User: The target is a pectinesterase catalytic domain-containing protein from Triticum, possibly just one domain of it: MLIGDGAARTVITGNESNRTLGTPCTATVSAQREGIIIRDVTIQNTAGPEAKQAVALLSNSNKSVFYRCQILGFQDTLLAENFLQFYKECEIAGTVDFIWGAATAVFQDCALLARRPGIMQQNVLTGQGRNGADSASGFTFQGCNVTTREDLRGVETYLGRPWQPYARVIFIHCYMDAIVHPLGWLSW

The starting design is a 68-residue minibinder: QRRKRLRVTIEDEDGNEILRFILMYDSIRVRKVRRDGITTYYFYDEDGRLILRAIMDPDEVYLEIKPL

Where do they meet?

Model: Mainly along two binder strands. The second strand pairs through its backbone with target Thr28, Ser30, Gln32 and Arg33, while the fifth pairs with target Met1 and Ile3. Binder Leu19, Phe21 and Leu52 cover a nonpolar patch around target Leu2. All structures and binding effects here are computed, and none is measured. Each variant is compared with the incumbent, the best design so far.

User: Binder Met24 rests against target Thr13. Assume M24E is introduced. Is binding predicted to drop?

Model: No, it's predicted to stay about level. Glu24 only grazes that threonine, and binder Ile22 gains contact with target Thr28. The methionine seems dispensable, but the starting design remains the incumbent.

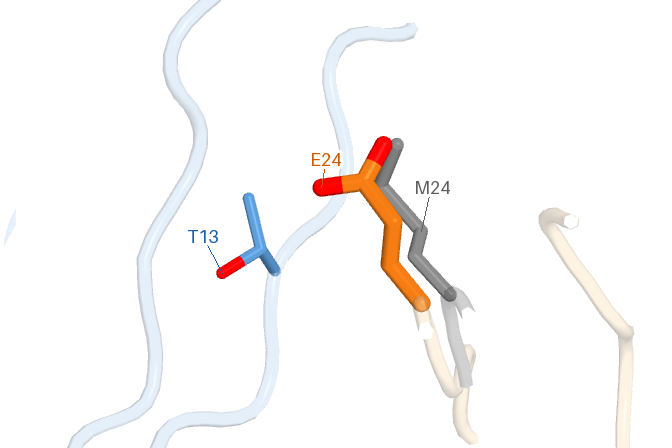
M24E beside target Thr13, with the old side chain gray, the new one orange and target residues blue. Only one of the repeated predictions is pictured each time, with dashes for its possible hydrogen bonds; the text goes by what most predictions agree on, which may be fewer bonds.

User: Binder Leu52 touches target Leu2, Thr10 and Ile12, Arg53 pairs with target Ile3, and Pro58 has no steady contact. Any benefit from L52F/R53L/P58W?

Model: None. The set is a predicted liability. Leu53 keeps the pairing and Trp58 reaches target Arg33, but Phe52 loses target Ile12, which binder Leu23 picks up. Binder Ile18 loses its backbone bond to target Arg33, and Leu19 leaves target Leu2. Added bulk may shift the fit, though no single mutation can be blamed.

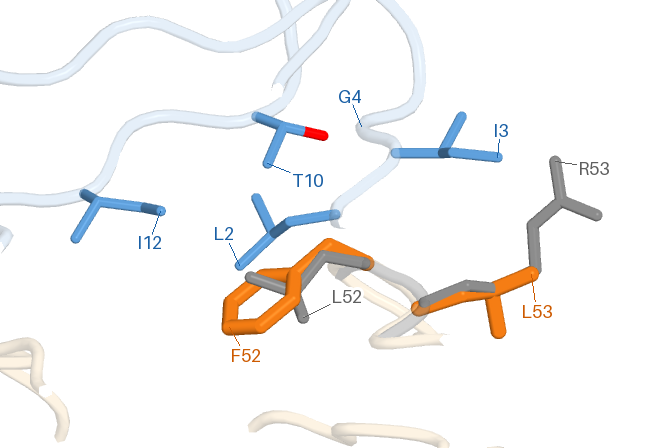
L52F and R53L with target Leu2, Ile3, Thr10 and Ile12.

User: Binder Arg5 forms a salt bridge with target Glu16, Phe21 contacts target Leu2 and Val29, and Pro58 has no regular partner. Which way does R5V/F21I/P58K shift affinity?

Model: Sharply downward in the prediction, and no reliable bound arrangement emerges. Removing the aromatic ring may leave a gap over the nonpolar patch, but the three effects can't be separated.

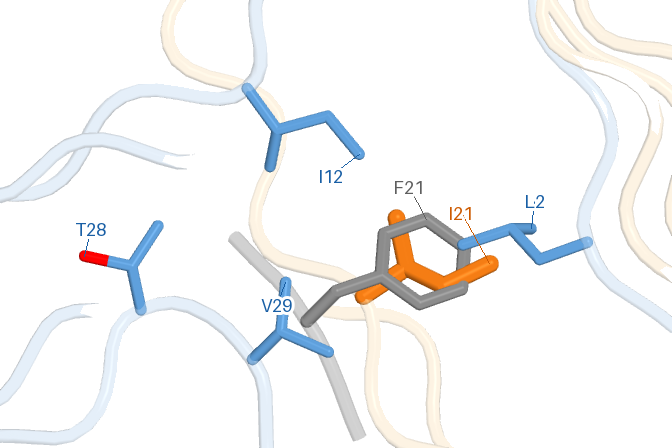
F21I overlaid on the incumbent's pose, near target Leu2, Ile12, Thr28 and Val29.

User: Is R5A, at the binder arginine that bridges to target Glu16, a gain-of-affinity mutation?

Model: No, predicted affinity is essentially unchanged, and the incumbent stays. Ala5 makes no lasting contact, so that bridge apparently adds little, as is common for charge pairs exposed to water.

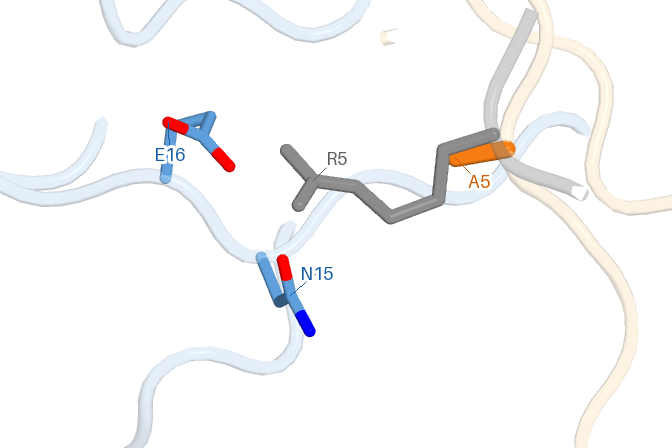
R5A near target Asn15 and Glu16.

User: Binder Ile22 pairs with target Thr28 through its backbone. Does I22K leave affinity intact?

Model: Predicted affinity actually increases, making this the new incumbent. Lys22 keeps the pairing and lies along target Thr28. It also forms a salt bridge with target Glu16 and hydrogen bonds to the backbone of target Cys25 and Ala27. The gain probably comes from a long side chain delivering its positive charge to several acceptors at once.

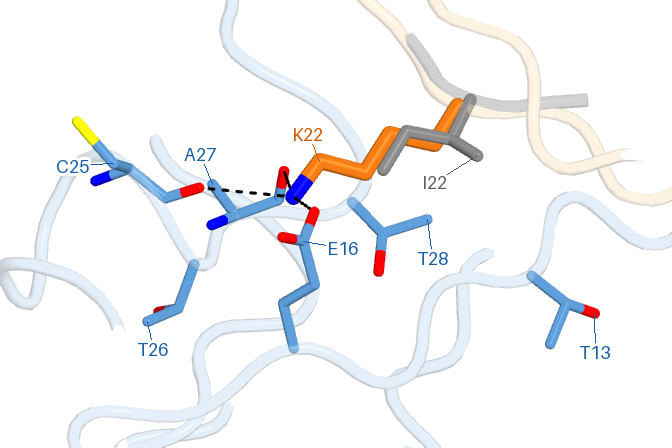
I22K among target Glu16, Cys25, Ala27 and Thr28.

User: Binder Ile55 makes a backbone bond with target Met1. With I55L, is binding predicted to drop?

Model: Yes, it's predicted to drop. Leu55 keeps that bond, so the contacts don't explain it. Isoleucine's branching near the backbone favors strands, which may help hold this edge in shape.

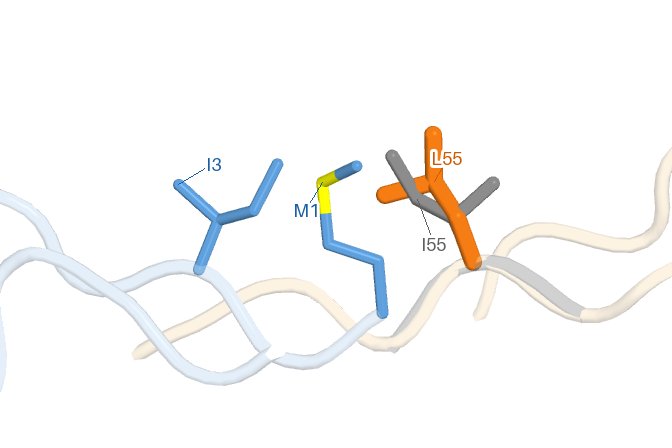
I55L beside target Met1 and Ile3.

User: Binder Arg53 pairs with the backbone of target Ile3. Any benefit from R53F?

Model: None, it's expected to weaken binding. Phe53 keeps the pairing and adds side-chain contact with target Ile3, while binder Leu23 reaches target Ile12. These extra contacts leave the decline unexplained.

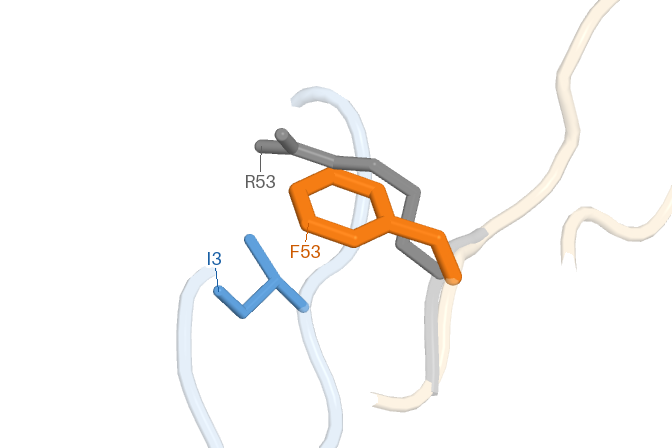
R53F beside target Ile3.

User: Binder Leu19 sits against target Leu2 and Ala31. Predict the direction in which L19K shifts affinity.

Model: Downward, and affinity likely falls a long way. The complex can no longer be modelled with confidence. Lysine would bring a charge into nonpolar surroundings, probably paying to shed water with little in return.

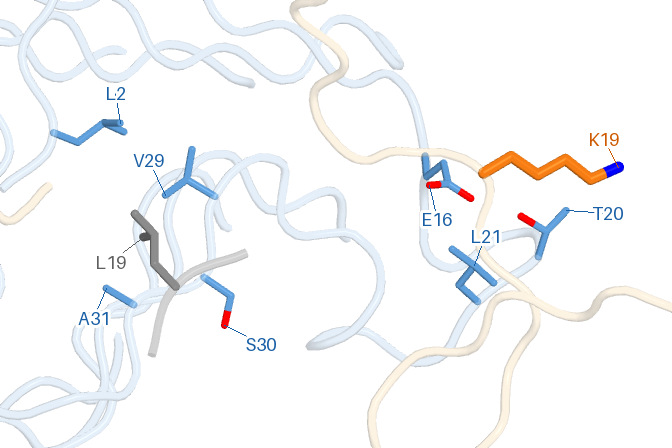
L19K superimposed on the incumbent's pose, near target Leu2, Val29 and Ala31.

User: Binder Ile18 makes backbone bonds with target Gln32 and Arg33 and leans on that arginine. Is I18Y a gain-of-affinity mutation?

Model: No, it reduces predicted affinity. Tyr18 still touches target Arg33 but keeps only the backbone bond to target Gln32. The larger ring may pull this end of the strand out of alignment.

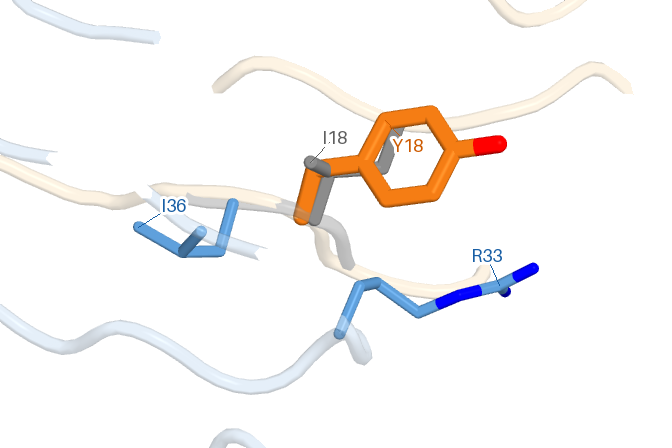
I18Y near target Arg33 and Ile36.

User: Binder Phe21 covers target Leu2 and Val29. Does F21Y preserve affinity?

Model: No, modelled affinity drops. Tyr21 keeps both contacts and adds target Ile12. Its hydroxyl gains no hydrogen bond to the target, so the likely cost is a polar group in a greasy spot.

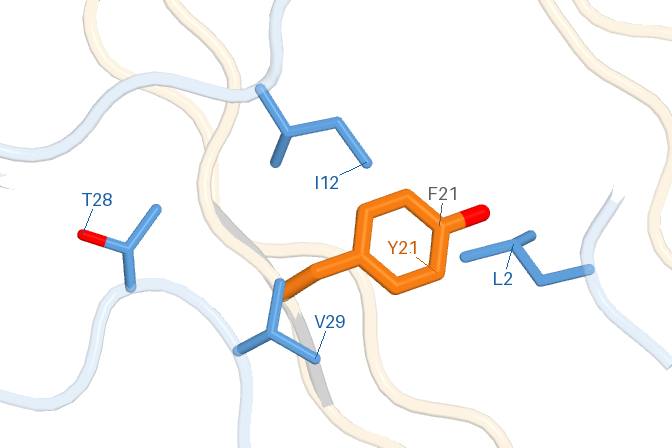
F21Y with target Leu2, Ile12, Thr28 and Val29.

User: The backbone of binder Ile51 hydrogen bonds to target Thr10. Assume I51R is introduced. Is binding predicted to drop?

Model: No, it's predicted to hold about steady, so the incumbent stands. Arg51 keeps that bond and adds others to the backbone of target Asp5 and Arg9. These may merely replace bonds to water.

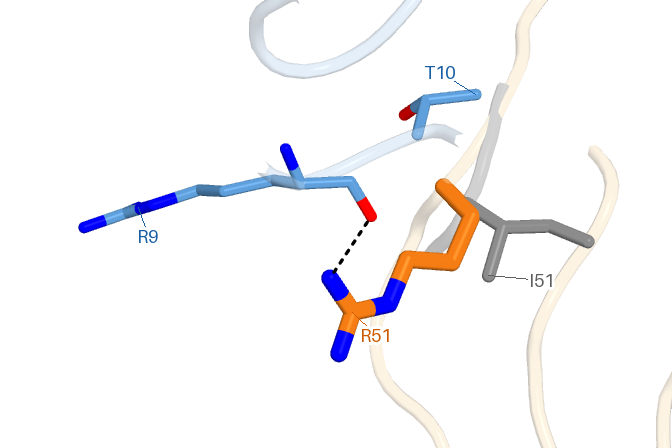
I51R beside target Arg9 and Thr10.

User: In the incumbent, binder Leu52 contacts target Thr10 and Ile12. Any benefit from L52Q?

Model: None. It's a severe predicted liability, leaving the binder without a dependable placement. Glutamine is similar in size, but its polar amide probably suits this largely nonpolar surface poorly.

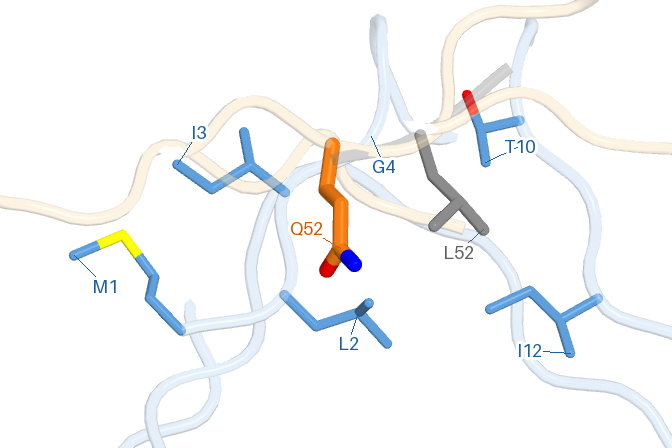
L52Q laid over the incumbent's pose, near target Leu2, Thr10 and Ile12.

User: Binder Asp12, in a loop, forms a salt bridge with target Arg33 in the incumbent. Which way does D12W move affinity?

Model: Steeply downward, by prediction, with no trustworthy docking. Tryptophan removes the charge pair and adds bulk that could distort the loop. Either might be responsible.

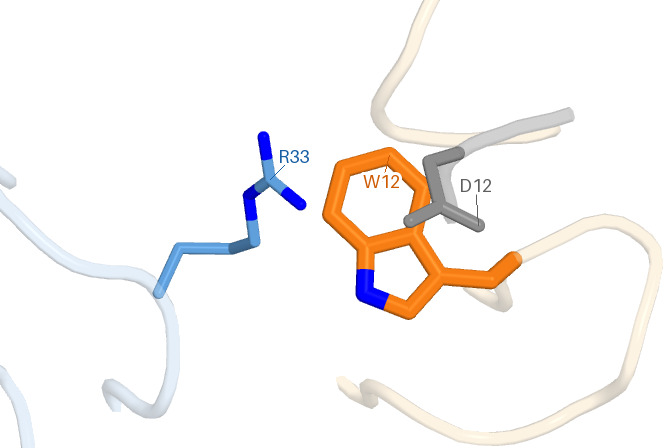
D12W near target Arg33.

User: Binder Arg20 pairs with the backbone of target Ser30 and also lies against that residue. Is R20L a gain-of-affinity mutation?

Model: Yes, predicted affinity improves, and the incumbent now carries I22K/R20L. Leu20 keeps only the backbone pairing, while binder Leu23 gains target Ile12. That contact also appears in weaker variants, so it isn't a sufficient explanation. Perhaps removing a positive charge near binder Lys22 helps the strand settle.

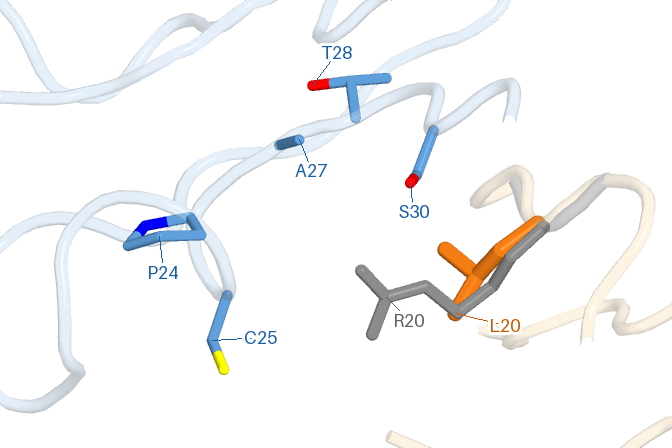
R20L near target Cys25, Ala27, Thr28 and Ser30.

User: Binder Ile18 pairs with target Gln32 and Arg33. Binder Arg49 bridges to target Asp5 but sits near the like-charged target Arg9, and binder Leu68 brushes target Glu16. Does I18P/R49D/L68G leave affinity intact?

Model: No, predicted affinity drops heavily, and the binding mode becomes uncertain. Proline lacks the backbone NH used in strand pairing, and Asp49 could repel target Asp5. Both are plausible causes, but neither is isolated.

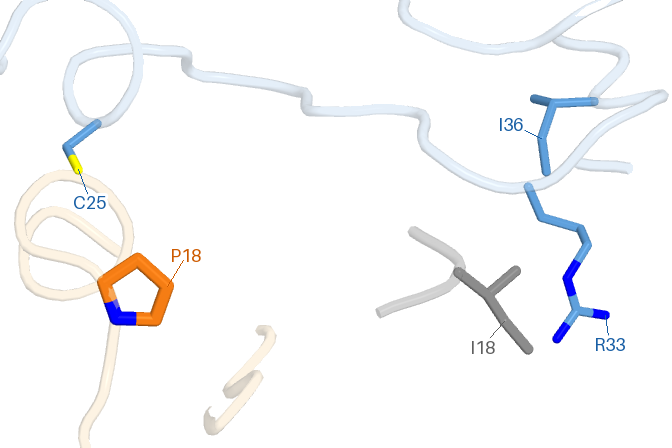
I18P placed on the incumbent's pose, near target Arg33 and Ile36.

User: Binder Ala54 lightly touches target Met1 and Leu2. With A54R, is binding predicted to drop?

Model: Yes, it's predicted to drop a great deal. Arg54 presses against both and bonds to the backbone of target Met1, while binder Leu52 and Arg53 gain contact with target Leu2 and Ile3, respectively. However, binder Asp12 loses target Arg33, Leu19 loses target Leu2, and Phe21 loses target Val29. The long side chain seems to wedge the second strand away.

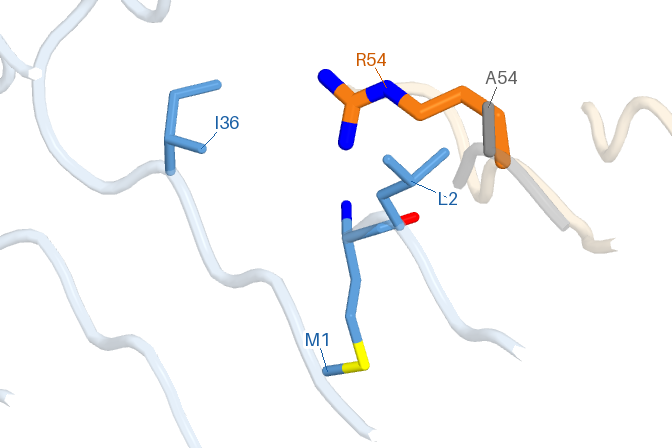
A54R with target Met1, Leu2 and Ile36.

User: Binder Met24 touches target Thr13, while Asp47 and Pro58 have no steady target contacts. Any benefit from M24E/D47N/P58L?

Model: Yes, a predicted benefit, and this becomes the incumbent. Glu24 rests on target Thr13, Asn47 still has no regular partner, Leu58 meets target Arg33, and binder Leu52 regains target Leu2. M24E alone is neutral in the starting design, which hints at the loop mutations, but none can be credited individually.

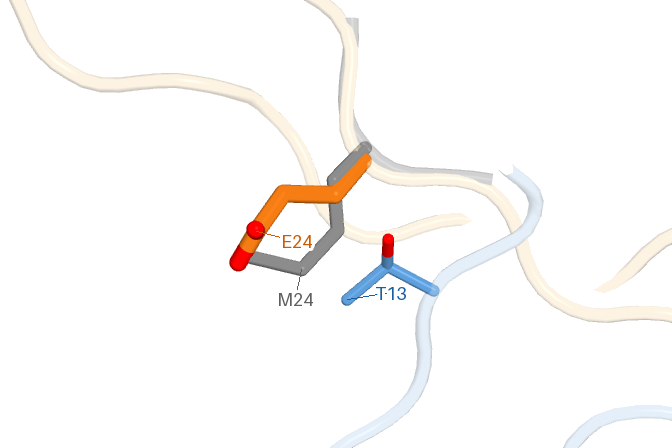
M24E beside target Thr13.

User: Which design is best overall?

Model: That one, with R20L/I22K/M24E/D47N/P58L. It is predicted to bind far better than the starting design, with a confidently modelled interface: QRRKRLRVTIEDEDGNEILLFKLEYDSIRVRKVRRDGITTYYFYDENGRLILRAIMDLDEVYLEIKPL

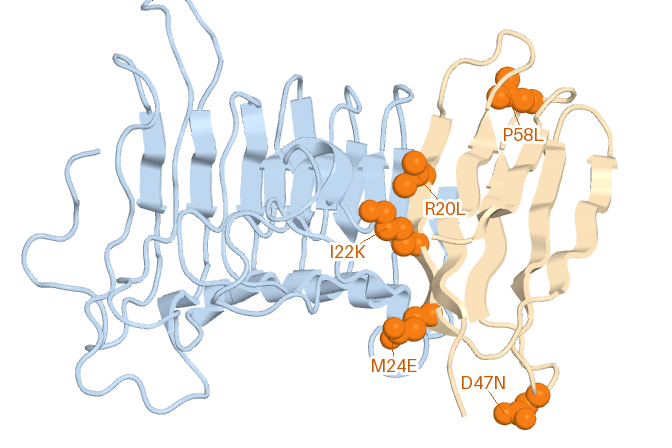
The whole final complex, with the target pale blue, the binder pale orange and side chains that differ from the start as orange spheres.

User: What does this target want from a binder?

Model: The predictions favor two paired strands around a nonpolar core. Binder positions 18, 20 and 22 pair with the target between Thr28 and Arg33, and positions 53 and 55 pair with target Ile3 and Met1. Isoleucine is preferred to the alternatives tried at 18 and 55. Binder Leu19, Phe21 and Leu52 cover target Leu2, Ile12, Val29 and Ala31, with a small alanine at 54 leaving them room.

Around that core, the predictions favor binder Lys22 reaching target Glu16 and nearby backbone oxygens, leucine over arginine at 20, and keeping Asp12 opposite target Arg33. Binder Leu58 also meets that arginine, though its own contribution is unresolved. Positions 5, 24 and 51 tolerate the single mutations tried.

They disfavor polar or charged groups at binder positions 19, 21 and 52, a long side chain at 54, and aromatic replacements at 12, 18 and 53. Extra contacts alone are a poor guide, since several variants add them and still lose predicted affinity.